# Designing a minibinder for S-adenosylmethionine decarboxylase proenzyme

The target is a bacterial S-adenosylmethionine decarboxylase proenzyme.

Target sequence: MKNYGKELILDLHDCDPSTFTRKSIKEFFKELCELIDMEREKLVWRDYKGLPKEYAIAPPHLKGISAVQFIKTSNITVHTLEELKRIYINIFSCKTFKESDVWEFAKKWFKGTIVNFAVVNRT

Starting binder sequence: NEDLEKLTRAQLVEVMPDLYMQAKAAAGDDSDITVSTGGLDDEALRREVMRRAEQGNSPRTFRKIRELAAQ

In silico complex, binder last:
Amino acid sequence: MKNYGKELILDLHDCDPSTFTRKSIKEFFKELCELIDMEREKLVWRDYKGLPKEYAIAPPHLKGISAVQFIKTSNITVHTLEELKRIYINIFSCKTFKESDVWEFAKKWFKGTIVNFAVVNRT
Amino acid sequence: NEDLEKLTRAQLVEVMPDLYMQAKAAAGDDSDITVSTGGLDDEALRREVMRRAEQGNSPRTFRKIRELAAQ
């Protein structure tokens, strides 16, 4: 039975936290989707925009930006932690894509090191 | 392989993407080949890297392992 699609999982450590902004992440999704030929749709954020008090007291493991970039056939997620200098990236797609293009691009963009790498089938 | 024994876990994880892509290229674009580094302890990961490196028999990959081991 043919799988519905696949998911690439990347955990990057030792990133440059200056790249953990809405502007940088939005441009990352744009350039990534152009690179792997994916059509972007809605982009949804979960962060501390407009919540400066909550941001100020957020502990390191919660201090960051979550975003979901919907694409025509799937979605791409990121979750940044600026104080820990980490980003967690998921790419779920029923359309094929070249995983090496993604991890090379992500490493270059966020200036981090891959510490976890997985590709799983979605049935 | 003596060089592989010297690699840290981080270095073993660094080699795995190349090994995955080599296996995918050999099996075809629509293959169901998977990979995961997070479910393996250090020695299991080292054995899996060795297994995939030997199966692919790529001089480029063995060179990268040698270079990493020299760090």
């Amino acid at each position: 039975m043919k799988n519905y699609g696949k998911e690439l999982i990347l955990d990057l450590h030792d990133c440059d936290p200056s790249t953990f902004t809405r502007k940088s992440i939005k441009e990352f999704f744009k350039e990534l989707c152009e690179l792997i030929d994916m059509e972007r749709e809605k982009l949804v954020w979960r962060d501390y925009k407009g919540l400066p008090k909550e941001y100020a007291i957020a502990p390191p493991h919660l201090k960051g930006i979550s975003a979901v970039q919907f694409i025509k056939t799937s979605n791409i997620t990121v979750h940044t932690l600026e104080e820990l200098k980490r980003i967690y990236i998921n790419i779920f797609s029923c359309k094929t894509f070249k995983e090496s293009d993604v991890w090379e691009f992500a490493k270059k963009w966020f200036k981090g090191t891959i510490v976890n790498f997985a590709v799983v089938n979605r049935t | 392989n003596e060089d592989l024994e010297k690699l840290t876990r981080a270095q073993l994880v660094e080699v795995m993407p190349d090994l995955y892509m080599q296996a995918k290229a050999a099996a075809g674009d629509d293959s169901d080949i998977t990979v995961s580094t997070g479910g393996l302890d250090d020695e299991a990961l080292r054995r899996e890297v060795m297994r995939r490196a030997e199966q692919g028999n790529s001089p480029r990959t063995f060179r990268k392992i040698r270079e990493l081991a020299a760090q």

All structures and binding effects here are model predictions, so experiments might show something different.

## The binder's loop and second helix

What happens when G38Y puts an aromatic side chain in the binder's loop?

The swap is computed to be favorable. Gly38 offers only a backbone hydrogen bond to the target's Asn116, whereas Tyr38 lies against target residues Ile9, Asp11, Asn116, Phe117 and Ala118 and hydrogen-bonds to Asp11. The ring probably helps by covering strand surface that glycine cannot reach, with a hydroxyl that suits the nearby acid. This design becomes the current lead.

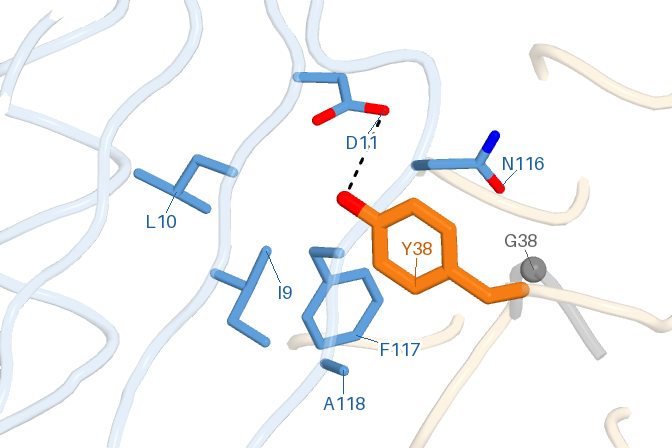
G38Y is shown with the old residue in gray, the new one in orange, and target residues Ile9, Leu10, Asp11, Asn116, Phe117 and Ala118 in blue. Each close-up shows one of several predicted models, with close polar atoms joined by dashes; the text follows the consensus of the predictions, so the two can differ.

How does the current lead respond to Q22E, which adds a negative charge to its second helix?

This change is predicted to be advantageous. Neither Gln22 nor Glu22 touches the target steadily, so direct contacts do not explain the gain. The current lead now carries Q22E/G38Y.

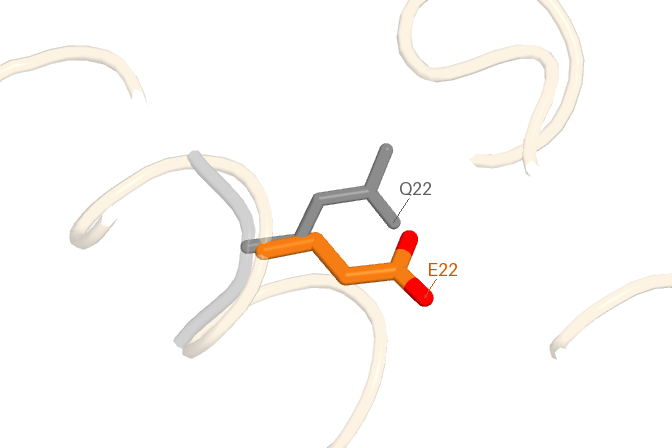
Q22E is shown with no target residue close enough to draw.

What does V35S, a change to a small polar residue, do in the loop?

It is predicted to be tolerated, with essentially no change. Like valine, Ser35 touches the target's Phe117 and shares a backbone hydrogen bond with its Val119, though packing against Val119 is lost. New contacts, from binder Tyr20 to target Phe117 and from binder Ser36 to target Ala118, may compensate. The current lead keeps Val35.

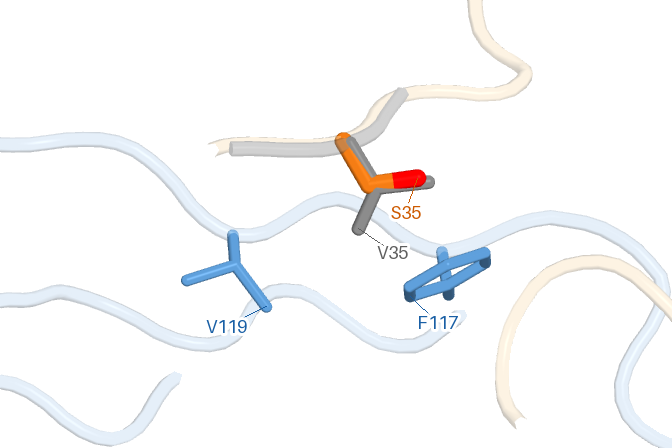
V35S appears beside the target's Phe117 and Val119.

How does a large ring fare at the same position, in V35F?

The computed effect is unfavorable. Phe35 keeps the contact with target Phe117 and the backbone bond to target Val119, but stops packing against the latter. Serine gives up that packing without penalty, so bulk is the likelier problem. Elsewhere, binder Met21 leaves target Trp103, while binder Glu14 gains a salt bridge to target Lys107. The swap is dropped.

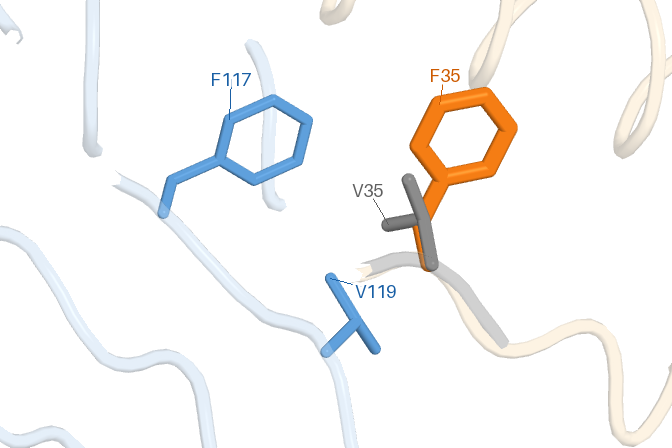
V35F is drawn with the target's Phe117 and Val119.

What follows from M16F in the binder's second helix?

This swap is predicted to be highly damaging. Both side chains rest against the target's Phe117, but the surroundings shift. Binder Met21 loses target Ser100 and Trp103, even as binder Val13 reaches Phe117 and binder Glu14 pairs with target Lys107. A rigid ring may seat the helix less well than flexible methionine, which stays.

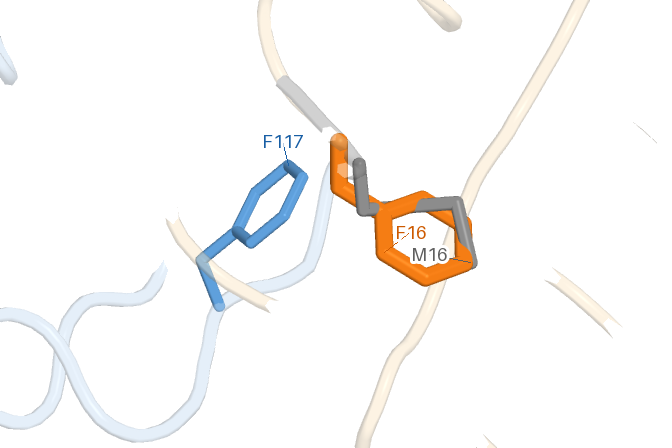
M16F is shown next to the target's Phe117.

Back in the loop, what does the long, flexible side chain of V35M bring?

It is computed to be unfavorable. Met35 keeps the contact with target Phe117 and the backbone bond to target Val119 while losing the packing against Val119, just as serine and phenylalanine do. These contacts cannot separate the three, but only the larger two fare worse, which suggests limited room. Val35 remains.

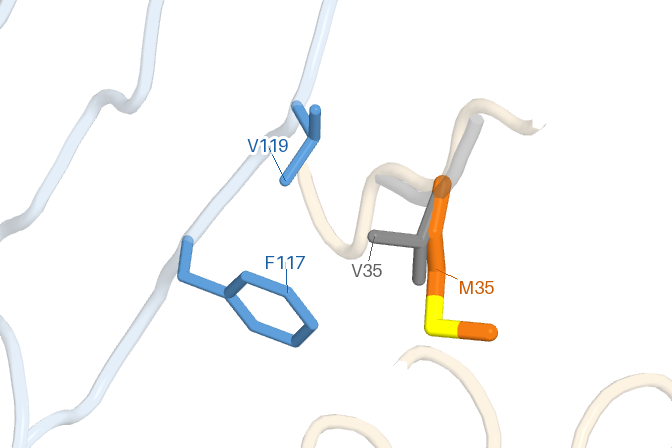
V35M appears with target residues Phe117 and Val119.

What is the effect of Y20I, which trades an aromatic residue in the second helix for a branched aliphatic one?

The prediction is strongly unfavorable. Tyr20 hydrogen-bonds to the target's Glu99 and nestles against Glu99, Trp103 and Val119, whereas Ile20 touches only target Phe117. Binder Arg9 and Val13 gain contacts while binder Pro17 and Met21 lose some. Isoleucine probably lacks both the reach and the polar tip to span the target's helix and strand, and Tyr20 is retained.

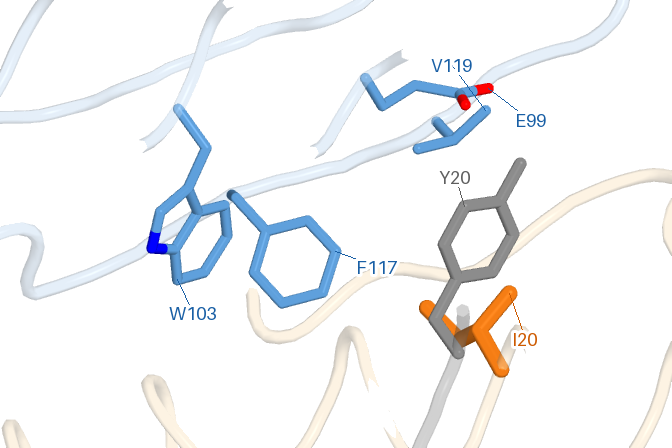
Y20I is shown among the target's Glu99, Trp103, Phe117 and Val119.

## The loop along the target's strand

How does the loop respond to a proline, in T37P?

The swap is predicted to be severely damaging. Thr37 hydrogen-bonds to the target's Asn116 and to the backbone of its Phe117, and lies against both. The proline variant cannot be placed reliably on the target, so its contacts are unknown. Proline has neither a backbone amide hydrogen nor a hydroxyl, which plausibly breaks the pairing with the strand. Thr37 stays.

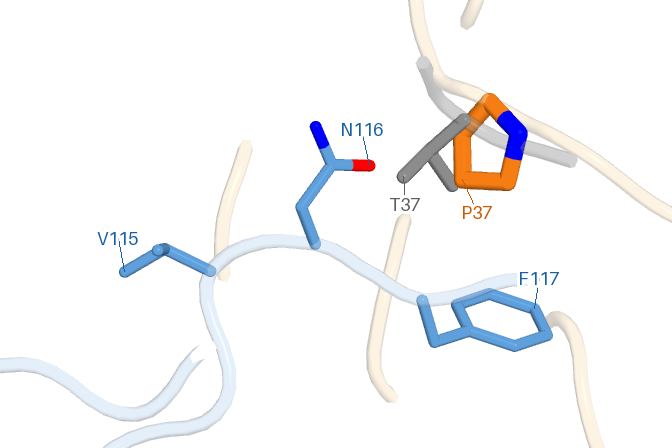
T37P is drawn near the target's Val115, Asn116 and Phe117.

What happens when Y38R brings a positive charge near the target's Asp11?

The result is computed to be highly unfavorable. Arg38 forms a salt bridge with Asp11 and still touches target Asn116, but gives up tyrosine's contacts with target Ile9, Phe117 and Ala118. Broad coverage by a ring appears to be worth more here than a charge pair. The current lead keeps Tyr38.

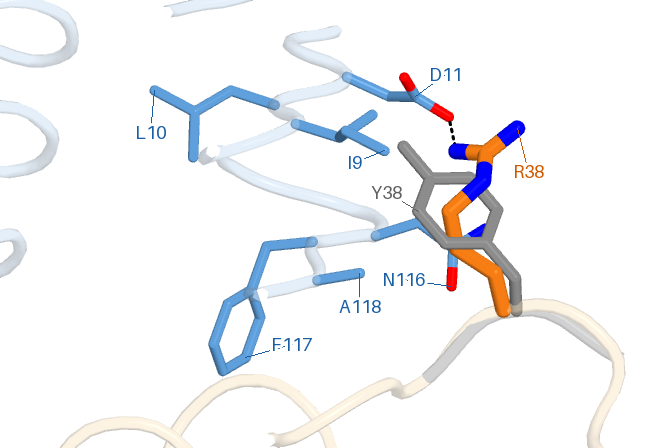
Y38R appears with target residues Ile9, Leu10, Asp11, Asn116, Phe117 and Ala118.

What comes of adding another tyrosine to the loop with S36Y?

A strongly damaging effect is predicted. Ser36 only grazes the target's Phe117 and Ala118, while Tyr36 settles against Ala118. Farther away, however, binder Met21 loses target Ser100 and Trp103. Accommodating the ring may shift the binder as a whole, at a cost that outweighs moving binder Lys24 away from the like-charged target Lys6. Ser36 is kept.

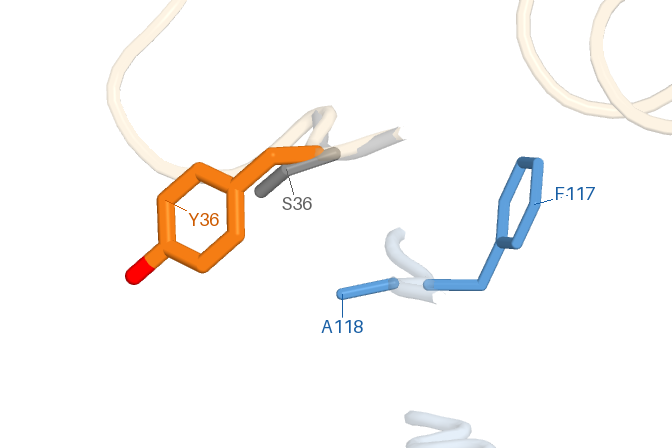
S36Y is shown beside the target's Phe117 and Ala118.

## The binder's helices and the surface around target Trp103

How does P17F, within the second helix, change the design?

It is predicted to be highly advantageous. Pro17 touches the target's Trp103 and Phe117, and Phe17 keeps both while extending to target Glu99 and Ser100. Binder Val13 also gains Trp103 and Phe117, and binder Arg9 hydrogen-bonds to the backbone of target Val115.

Binder Met21 loses target Lys98, Ser100 and Trp103, so those contacts are apparently replaceable. The new ring probably fills out an aromatic cluster, and removing proline may also steady the helix. The current lead becomes P17F/Q22E/G38Y.

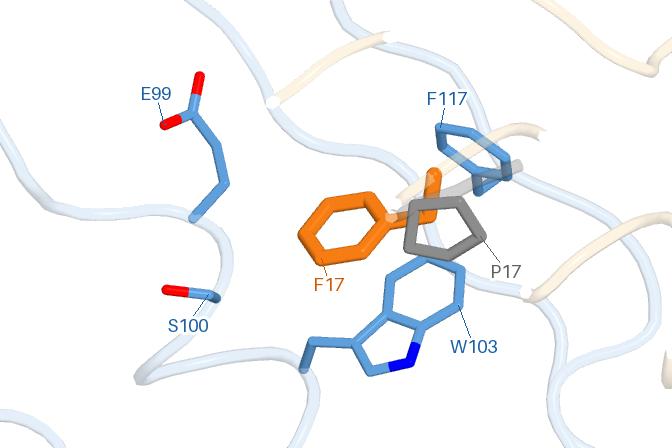
P17F is drawn with the target's Glu99, Ser100, Trp103 and Phe117.

What does V49L do in the binder's third helix?

The swap is computed to be neutral. Neither valine nor leucine makes lasting contact with the target, and the exchange preserves hydrophobic character, so little change is unsurprising. The current lead retains Val49.

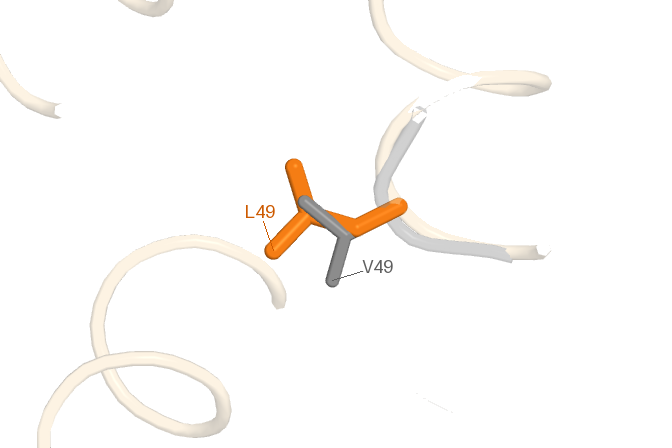
V49L is shown without target residues, as none lies near enough.

How does the second helix take a much larger hydrophobic residue, in V13W?

This round's swap is computed to be very unfavorable. Val13 fits among the target's Trp103, Ile114, Val115 and Phe117, but Trp13 keeps only Ile114 and Val115. Binder Arg9 loses its hydrogen bonds to target Val115 and Asn116, and binder Glu14 loses its bond to Trp103. The indole seems too large for the site and may push the helix away. Val13 stays.

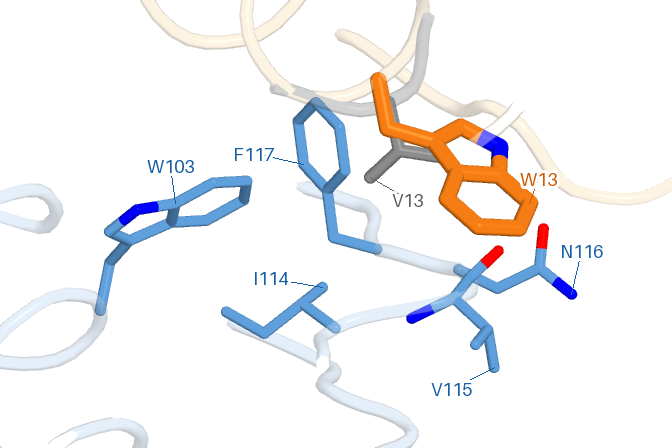
V13W appears among target residues Trp103, Ile114, Val115, Asn116 and Phe117.

What happens when E14D shortens the neighboring acidic side chain?

The shorter acid is predicted to be tolerated, leaving the design about level. Asp14 keeps the salt bridge to the target's Lys107 but loses glutamate's hydrogen bond and packing with target Trp103. It also no longer sits close to the negative charge of target Glu104, so loss and relief may cancel. Glu14 remains in the current lead.

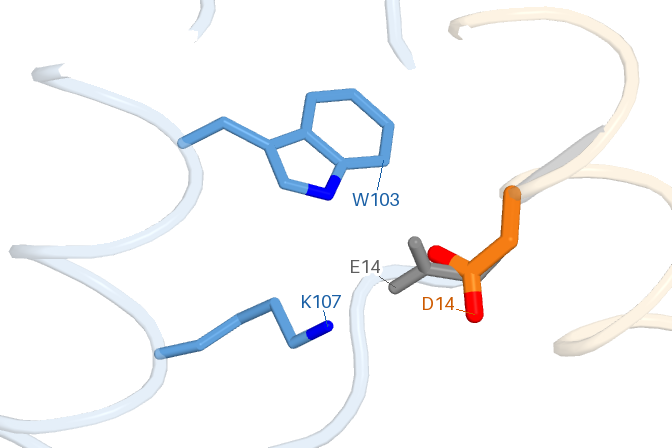
E14D is shown with the target's Trp103 and Lys107.

How does a polar amide compare with tyrosine, in Y20Q?

Glutamine is computed to be unfavorable. In the current lead, Tyr20 hydrogen-bonds to the target's Glu99 and lies against Glu99 and Val119, while Gln20 merely brushes Val119. Binder Glu14 also loses its hold on target Trp103. Together with the isoleucine round, this suggests that neither polarity nor hydrophobicity alone replaces a long ring tipped with a hydroxyl. Tyr20 is kept.

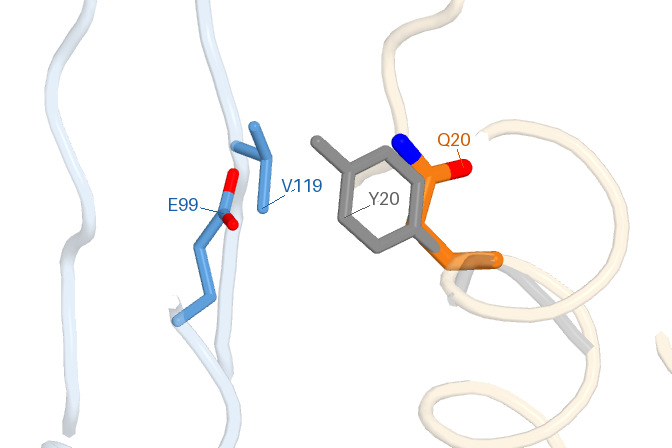
Y20Q is drawn beside the target's Glu99 and Val119.

## The edges of the interface

What does R9K, an exchange of positive residues in the second helix, do?

No appreciable change is predicted. Arg9 hydrogen-bonds to the target's Asn116 and the backbone of its Val115, whereas Lys9 only skims them. Binder Val13 and Glu14 also lose contact with target Trp103. The contacts do not explain why these losses cost so little, though polar groups can often bond to water instead. The current lead keeps Arg9.

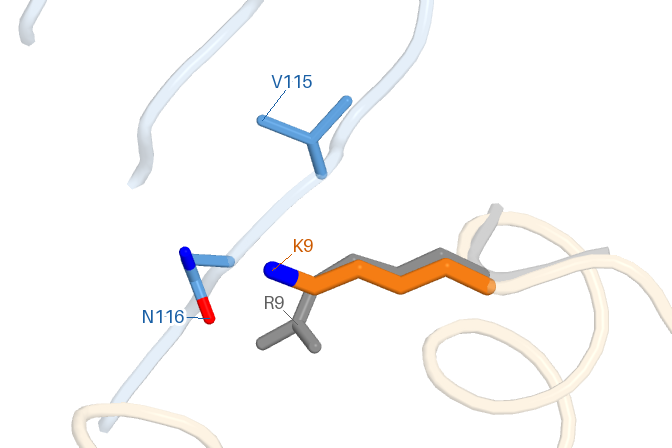
R9K appears near the target's Val115 and Asn116.

What follows when D32L replaces a charged loop residue with a hydrophobic one?

Leucine is predicted to be tolerated, with no clear gain or loss. Asp32 and Leu32 both make a backbone hydrogen bond to the target's Asn121, an interaction that probably depends little on the side chain. The swap is not carried forward.

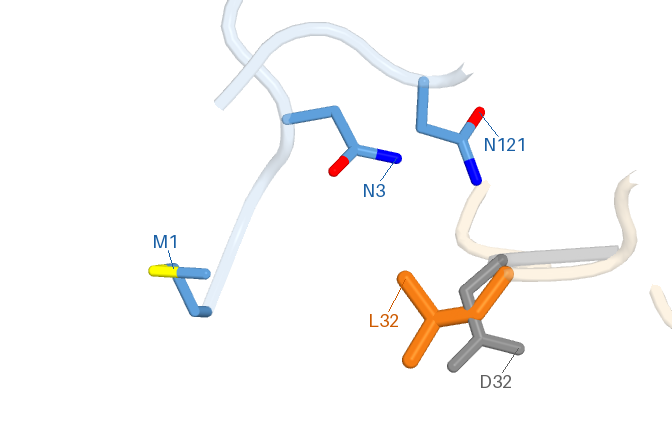
D32L is shown with target residues Met1, Asn3 and Asn121.

How does a small polar residue fare there, in D32S?

The computed effect is again neutral. Ser32 preserves the backbone bond to the target's Asn121. With acidic, hydrophobic and small polar residues performing alike, this position seems to contribute mainly through its main chain. Asp32 stays.

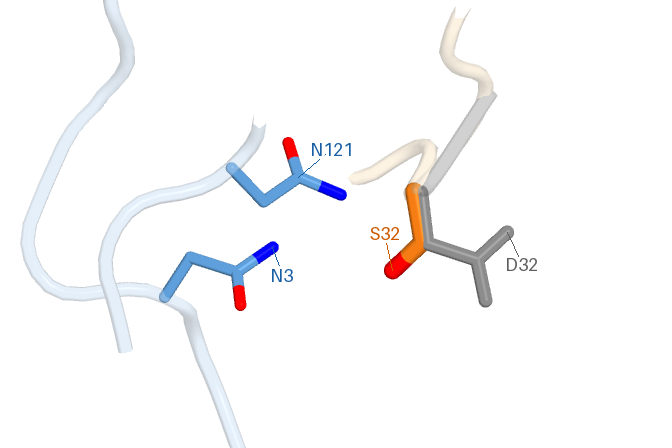
D32S is drawn beside the target's Asn3 and Asn121.

## The whole interface

The best design overall carries P17F/Q22E/G38Y. It is computed to be far more favorable than the starting binder, and its interface is predicted with confidence.

Final binder sequence: NEDLEKLTRAQLVEVMFDLYMEAKAAAGDDSDITVSTYGLDDEALRREVMRRAEQGNSPRTFRKIRELAAQ

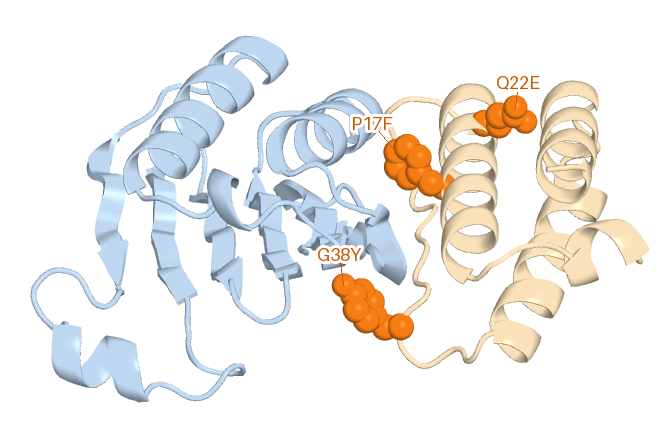
The final complex shows the target in pale blue and the binder in pale orange, with side chains that differ from the start as orange spheres.

The predictions favor a binder that covers the target's Trp103 and Phe117 with a helix and pairs a loop with the strand running through Phe117. On the binder's helix, they favor an aromatic ring at position 17, compact valine at 13 and flexible methionine at 16, with tyrosine at 20 to link the target's Glu99 and Val119. Glutamate is preferred to glutamine at 22, for reasons the contacts do not reveal.

In the binder's loop, they favor small residues at 35 and 36, threonine at 37 for hydrogen bonding to the strand, and tyrosine at 38 to cover the surface around target Ile9 and Asp11. Binder positions 9, 14 and 49 accept the conservative swaps tried, and 32 accepts quite different side chains.

The predictions disfavor extra bulk at binder positions 13, 16, 35 and 36, proline at 37, and giving up the tyrosine at 20 or 38, even when a salt bridge is gained at the latter. Added rings are favored at 17 and 38, where they reach new target surface and apparently have room to fit.